Student: The target is the Cyanophage baseplate Pam3 plug gp18 domain-containing protein, from Enterobacterales.

Target sequence: MLELSLEKLKAQSFSVSLDNQRCDIRLTQYSSFLYMDLTVDGRPVMQGVPCLNNNRMVRYAWLGFRGELFFSDLEGNSDPRWEGLGERYRLWYLSEEENVR

Starting nanobody sequence: QVQLQESGGGLVQPGGSLRLSCAASGRTISSYNASWFRQAPGKEREFVAVAFGGGGLTFYADSVQGRFTVSRDDAKNTVYLQMNSLKPEDTAVYYCAIGRGFRTEKGLKYWGQGTQVTVSA

Computed backbone of the complex, before any changes:
């Protein structure tokens, strides 16, 4: 299981290689939720998905992403917000083998 | 404030199975991460598995992936560890723990007393 490094910003985007998948991730803070966009190998996999605590971001294998992404609140039971990214709220990647359904 | 009691340990032959239970009292644990750790004699306590609160996510140490299954029944305030294909190197005292962390002792606030699992021919 791999942690993705995040900045404490209301909006950020970055690229990362996850098990030979070129992933472009954008995180945008709105008043209600932090939202994620995910592009894998140049193809949009999901757009405008709310980030929820201990909840799968990519729920279906047929979406073209191998593995899973999720946020976890290390200090409580709340959904991620930009003020705590990279400290309180961590973004985790599970490989396909680690992603037990 | 929270008390954890493990049960289900014992002596089993290599290749056998055991199911551990961890009953929680004093507080509902459904929103907490529930982890299993183990400690073999002369070794440091090590992470085994976690059932994350709320979302149904699980994660396993490499040494047990595919053999152990962690689960929880939040209605019974109980966490389980199904251990299959047991090996002599799985011999240890098994502890359940809950908290907001999951993989390190630092993030796990409440600990059970442990249950002995012995795998030998």
């Amino acid at each position: 299981m791999l942690e993705l490094s995040l900045e404490k910003l209301k909006a950020q985007s970055f690229s990362v290689s996850l098990d030979n998948q070129r992933c472009d991730i954008r995180l945008t803070q709105y008043s209600s939720f932090l939202y994620m966009d995910l592009t894998v190998d140049g193809r949009p996999v999901m757009q405008g998905v709310p980030c929820l605590n201990n909840n799968r971001m990519v729920r279906y294998a047929w979406l073209g992403f191998r593995g899973e992404l999720f946020f976890s609140d290390l200090e409580g039971n709340s959904d991620p917000r930009w003020e705590g990214l990279g400290e309180r709220y961590r973004l985790w990647y599970l490989s396909e083998e680690e992603n037990v359904r | 404030q929270v008390q954890l009691q493990e049960s289900g340990g014992g002596l089993v032959q290599p290749g056998g199975s055991l199911r551990l239970s961890c009953a929680a009292s004093g507080r509902t644990i459904s929103s907490y991460n529930a982890s299993w750790f183990r400690q073999a004699p002369g070794k440091e306590r090590e992470f085994v598995a976690v059932a994350f609160g709320g979302g149904g996510l699980t994660f396993y140490a490499d040494s047990v992936q595919g053999r152990f299954t962690v689960s929880r029944d939040d209605a019974k305030n109980t966490v389980y560890l199904q251990m299959n294909s047991l090996k002599p190197e799985d011999t240890a005292v098994y502890y359940c723990a809950i908290g907001r962390g999951f993989r390190t002792e630092k993030g796990l606030k409440y600990w059970g007393q442990g249950t002995q699992v012995t795998v030998s021919a």

Tutor: The structures and effects we discuss are all computed, with each design judged at its predicted interface, and none is measured.

Student: Numbering straight along each chain, what does F102M in the nanobody's CDR3 do?

Tutor: It makes the candidate far less likely to bind, by the model. Phe102 rests against the target's Met1 and Trp92, and with methionine no reliable complex is predicted. A flexible chain probably cannot replace a broad, flat ring against those hydrophobic side chains.

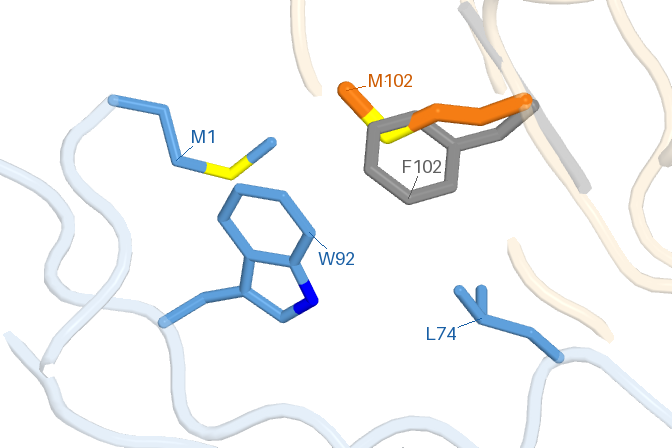
F102M overlaid on the earlier pose near target Met1, Leu74 and Trp92, with the old side chain gray, the new one orange and target residues blue. Here and below, any dashes link polar atoms that lie close in one sampled model; the discussion ignores those that don't recur across predictions.

Student: What about F52I, in CDR2?

Tutor: Computed binding goes down sharply. Phe52 lies against the target's Asn54 and Phe70, whereas the isoleucine candidate has no convincing placement. Isoleucine is hydrophobic too, but it is shorter and branches next to the backbone, so it may fit this surface poorly.

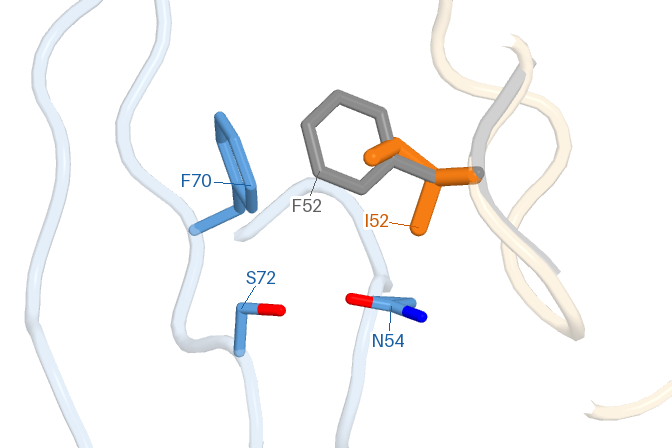
F52I overlaid on the earlier pose, with target Asn54, Phe70 and Ser72.

Student: And G53R, next door?

Tutor: That scores far below the working design, which is still the starting sequence. The backbone of the binder's Gly53 makes a hydrogen bond to the target's Asn54. With arginine, the model cannot settle on a binding arrangement. Glycine lets a loop approach closely and turn tightly, and a long side chain could interfere with either.

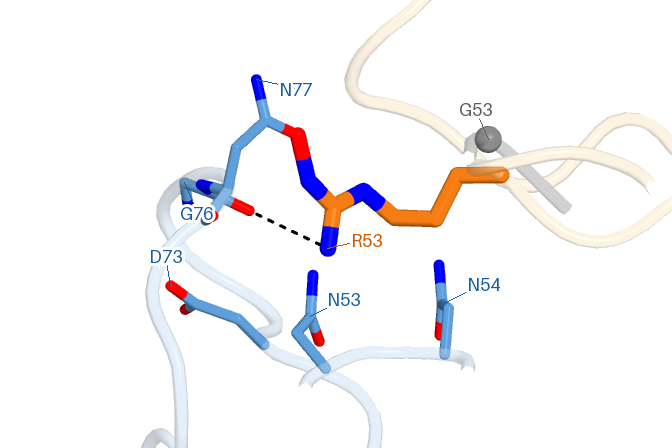
G53R with target Asn53, Asn54, Asp73, Gly76 and Asn77.

Student: How does G101N in CDR3 fare?

Tutor: It is predicted to bind more tightly, and becomes the working design. Gly101 only grazes the target's Leu74, and so does Asn101, so the contacts don't explain the gain. Asparagine might restrain the loop in a useful shape, but that is conjecture.

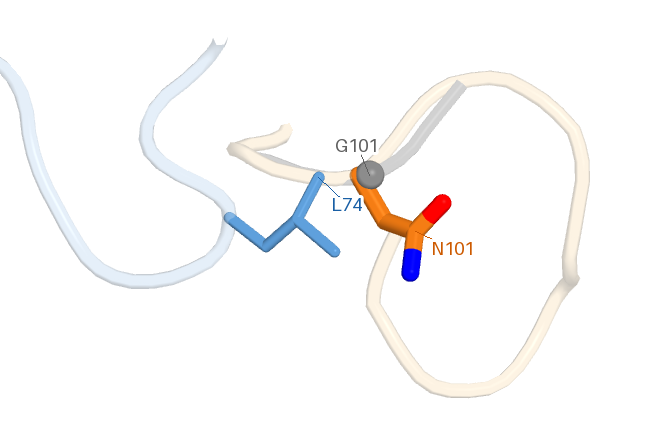
G101N beside target Leu74.

Student: With Asn101 in place, what happens with S31Q in CDR1?

Tutor: The candidate is expected to be a weaker binder. Ser31 touches the target's Asn77, and glutamine touches that same residue. The longer polar side chain finds no new partner, though the contacts alone don't show why it does worse. Serine stays.

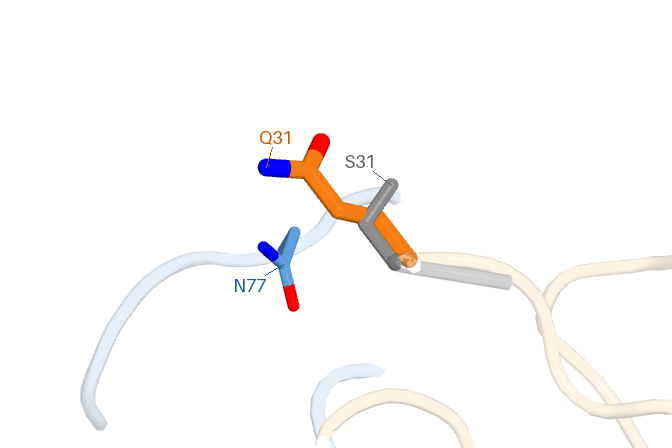
S31Q beside target Asn77.

Student: What does F59M do in CDR2?

Tutor: It scores far below the working design. Phe59 spans the target's Met1, Leu94 and Glu98, and the methionine candidate yields no trustworthy pose. Both side chains are nonpolar, so I suspect the ring's shape and rigidity matter here.

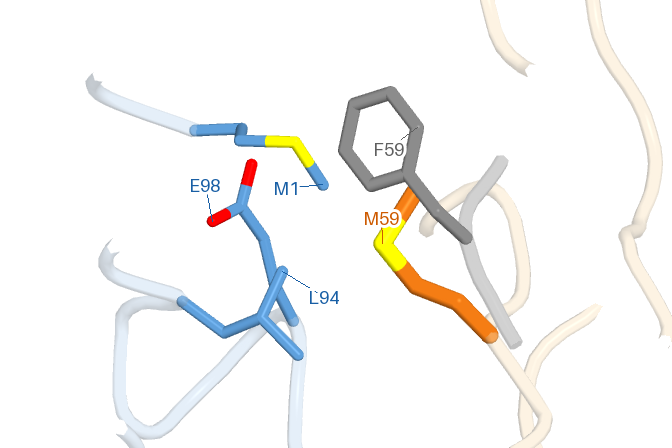
F59M with target Met1, Leu94 and Glu98.

Student: And L57S, in the same loop?

Tutor: Binding is predicted to be much weaker. Leu57 nestles against the target's Asn54, Asn55, Arg56 and Phe70. With serine there is no dependable complex to inspect, but such a small, polar residue would presumably leave a gap beside the target's aromatic ring.

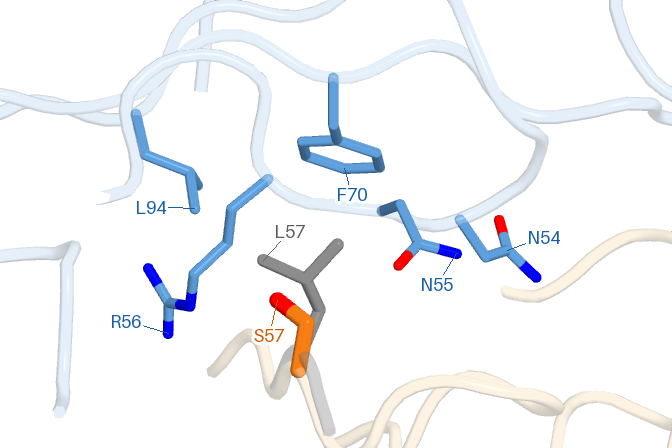
L57S overlaid on the earlier pose, with target Asn54, Asn55, Arg56, Phe70 and Leu94.

Student: Suppose position 59 takes a polar residue, with F59N?

Tutor: Computed binding goes down. Asn59 keeps contact with the target's Met1 but loses Leu94 and Glu98. The binder's Phe52 now reaches Met1 as well, which apparently does not compensate. A small amide covers less surface than a ring, a plausible reason for the drop.

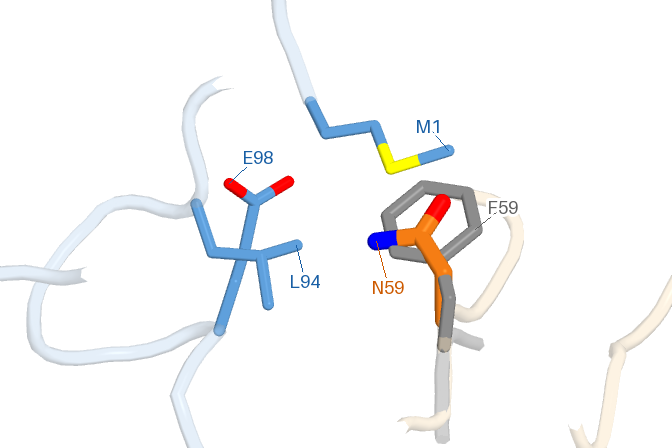
F59N with target Met1, Leu94 and Glu98.

Student: What comes of F52V?

Tutor: By the model, it is much less likely to bind. Where Phe52 meets the target's Asn54 and Phe70, valine leaves the prediction without a credible fit. Like isoleucine, it branches close to the backbone, and it has even less bulk to fill the ring's space.

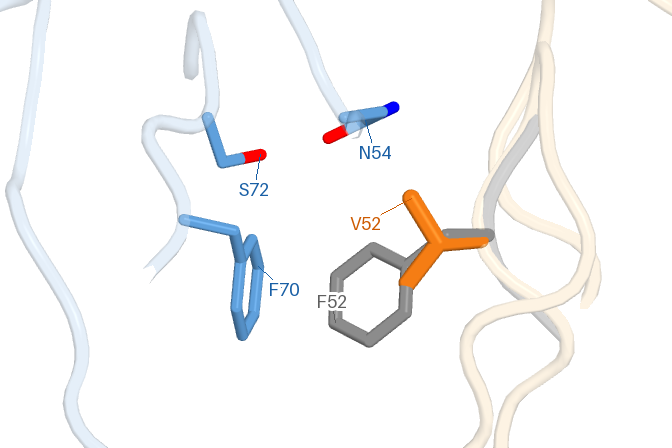
F52V overlaid on the earlier pose, with target Asn54, Phe70 and Ser72.

Student: How about F59Y?

Tutor: It scores about level with the working design, so Phe59 stays. Tyrosine still lies against the target's Met1 and Glu98, and it adds a hydrogen bond to the backbone of Met1 while giving up Leu94. Those effects may cancel. A new hydrogen bond need not be a net gain, since polar groups must shed water to form it.

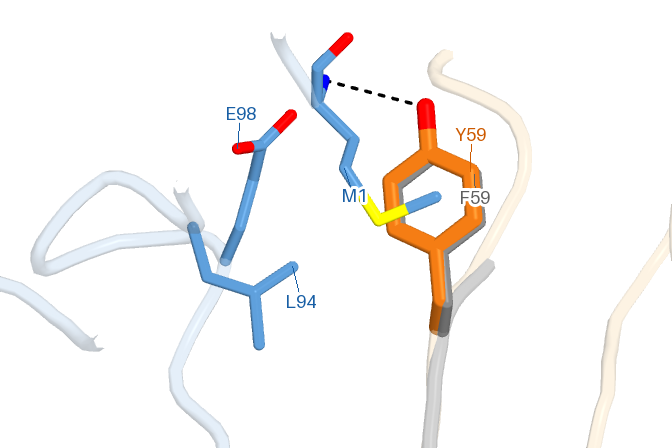
F59Y with target Met1, Leu94 and Glu98.

Student: Over in CDR3, what does R100Y do?

Tutor: Computed binding goes up, and the working design now carries R100Y + G101N. Arg100 lies along the target loop formed by Leu74, Glu75 and Gly76, and Tyr100 covers the same stretch. Arginine might seem the natural partner for Glu75, but it shows no salt bridge there. My inference is that a flat, rigid ring sits better against this loop than a flexible, charged chain.

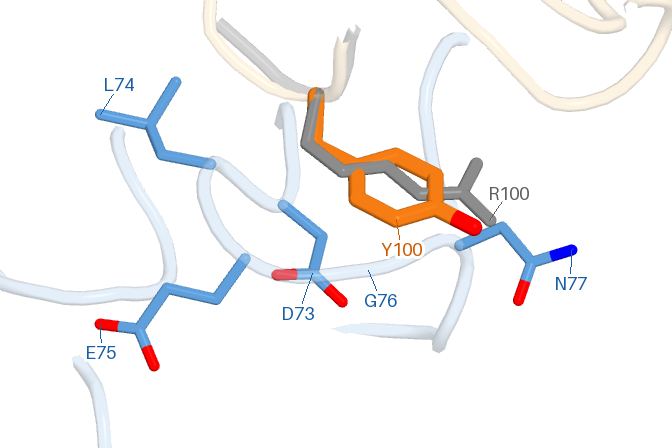
R100Y along the target stretch from Asp73 to Asn77.

Student: What about tyrosine in CDR2, with L57Y?

Tutor: This candidate is expected to be a far weaker binder. In the current working design, Leu57 touches the target's Asn54, Arg56 and Phe70. With tyrosine, the model finds no placement it can trust. The ring may simply be too large for the space leucine occupies.

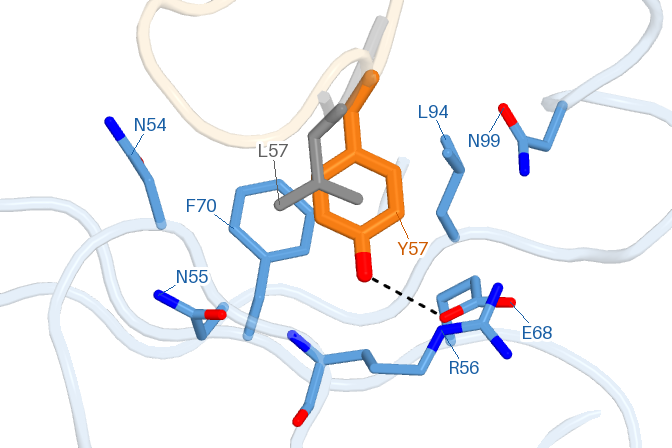
L57Y with nearby target residues including Asn54, Arg56, Phe70 and Leu94.

Student: And L57F, without the hydroxyl?

Tutor: It also scores far below the working design. Phe57 keeps the target's Arg56 and Phe70 and reaches Leu94, but it loses Asn54. The backbone hydrogen bond from the binder's Gly53 to that asparagine disappears too. This suggests that the extra bulk displaces CDR2. With serine apparently too small and both rings too big, leucine looks well matched to the site.

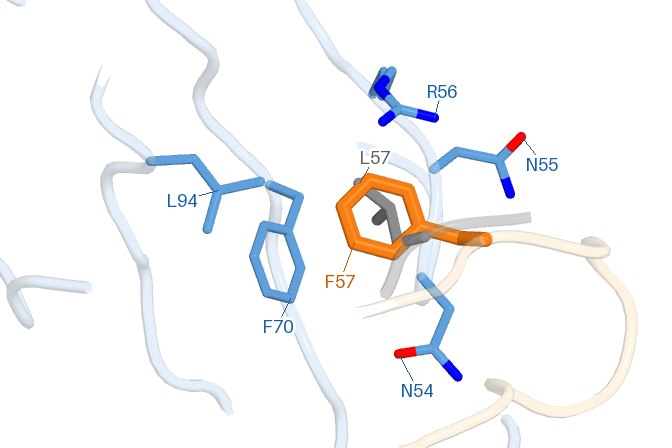
L57F with target Asn54, Asn55, Arg56, Phe70 and Leu94.

Student: What happens with F52L?

Tutor: It is predicted to bind more weakly, though the drop is smaller than with isoleucine or valine. Leu52 keeps the ring's partners, the target's Asn54 and Phe70. Elsewhere, the binder's Phe102 picks up the target's Phe70, and its Arg103 picks up the target's Met1. Leucine branches farther out and may mimic phenylalanine better, yet still lacks its flat face.

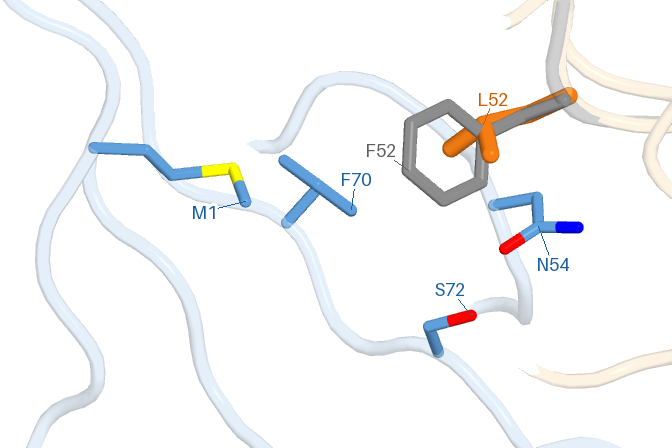
F52L with target Met1, Asn54, Phe70 and Ser72.

Student: What does F59M do now that Tyr100 is present?

Tutor: Again, computed binding falls steeply, although this time there is a pose to examine. Phe59 in the working design touches the target's Met1 and Glu98, while methionine touches Met1, Phe70 and Leu94. The binder's Gln65 takes up contact with Glu98, and its Asn101 forms a backbone-to-backbone hydrogen bond with the target's Leu74. However, the binder's Ser31 loses the target's Asn77, and its Phe102 loses Met1. The whole interface seems to shift, with the new contacts failing to repay the losses.

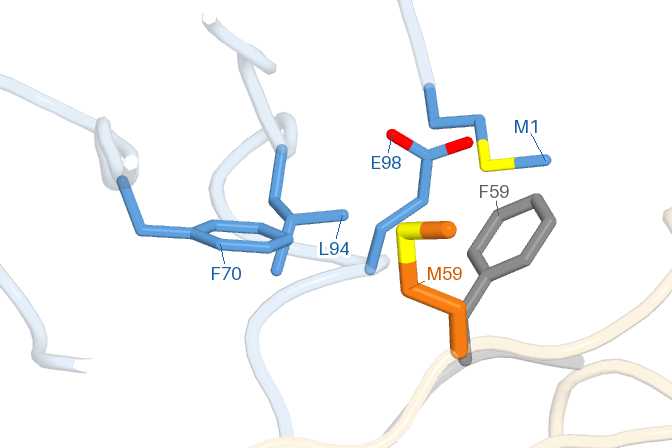
F59M with target Met1, Phe70, Leu94 and Glu98.

Student: How does Y100S turn out?

Tutor: The model rates it less likely to bind. Serine still touches the target's Leu74, Glu75 and Gly76, and even adds a hydrogen bond to the backbone of Gly76. It offers much less surface than tyrosine, though, and that probably costs more than the bond returns.

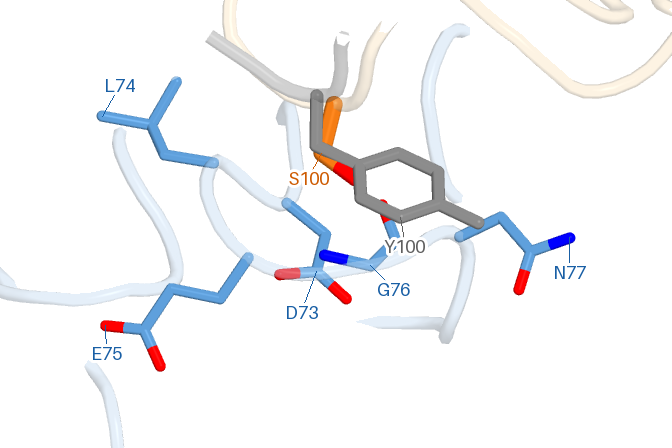
Y100S along the target stretch from Asp73 to Asn77.

Student: And F59L?

Tutor: That is expected to be a weaker binder. Leu59 holds on to the target's Met1 and trades Glu98 for Leu94, while the binder's Arg103 gains contact with Met1. Wherever there is a pose to inspect, the nonaromatic residues at 59 all miss Glu98, whereas phenylalanine and tyrosine reach it. A ring's reach and shape seem to count for more than hydrophobicity alone.

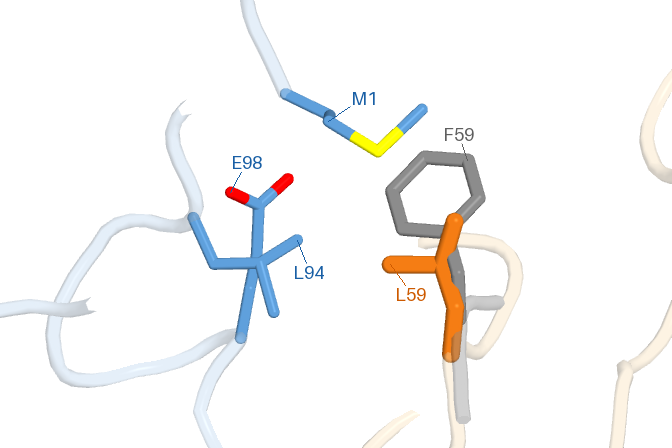
F59L with target Met1, Leu94 and Glu98.

Student: What is the result of Y100L?

Tutor: It is predicted to bind far more weakly. Leu100 stays against the target's Glu75 and Gly76 but loses Leu74, which arginine, tyrosine and serine all touch. Since it fares worse than even serine, size alone cannot be the explanation. A branched, wholly nonpolar side chain may suit this partly polar loop badly.

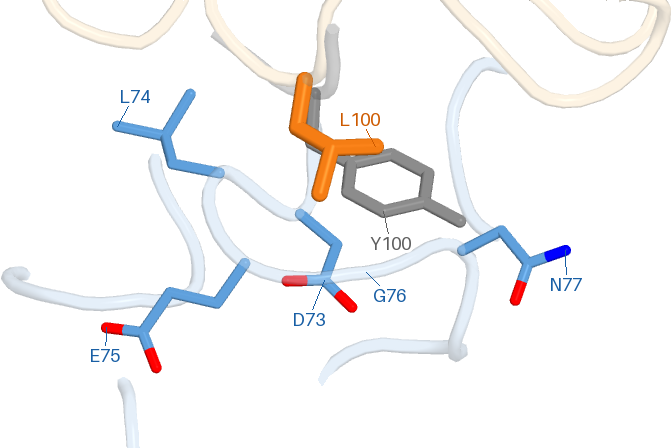
Y100L along the target stretch from Asp73 to Asn77.

Student: Which design comes out best overall?

Tutor: The one carrying R100Y + G101N. It scores far above the starting nanobody, and its interface is predicted with confidence. Each change helps at the step where it is introduced, although G101N is never tested separately once Tyr100 is there.

Final sequence: QVQLQESGGGLVQPGGSLRLSCAASGRTISSYNASWFRQAPGKEREFVAVAFGGGGLTFYADSVQGRFTVSRDDAKNTVYLQMNSLKPEDTAVYYCAIGYNFRTEKGLKYWGQGTQVTVSA

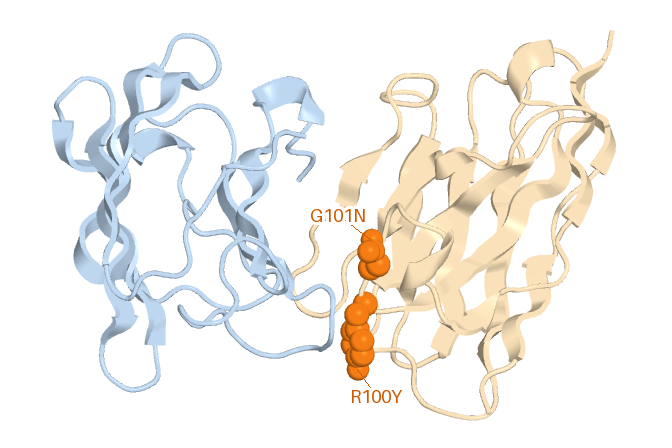
The whole final complex, with the target pale blue, the binder pale orange and the side chains changed by R100Y + G101N as orange spheres.

Student: So what does this target want from a binder?

Tutor: The predictions favor a closely fitted CDR2 and aromatic rings in CDR3. In CDR2, they favor Phe52 against the target's Asn54 and Phe70, Gly53 with its backbone bond to Asn54, and medium-sized Leu57 against Asn54, Arg56 and Phe70. Position 59 does best with phenylalanine or tyrosine, reaching the target's Met1 and Glu98.

In CDR3, they favor Tyr100 along the target's Leu74 to Gly76, asparagine over glycine at 101, and Phe102 against the target's Met1, Leu74 and Trp92. In CDR1, small Ser31 is preferred to glutamine beside the target's Asn77. The binder's Asn33 hydrogen-bonds to the target's Asn54, its Arg103 rests on Trp92, and its framework Asp62 sits near the like-charged Glu98, but none of these is varied, so their importance is unknown.

The predictions argue against replacing the interface rings with aliphatic or small polar side chains, putting arginine at 53, or making 57 much smaller or larger. An added hydrogen bond or contact is not enough to offset a poorer fit in these candidates.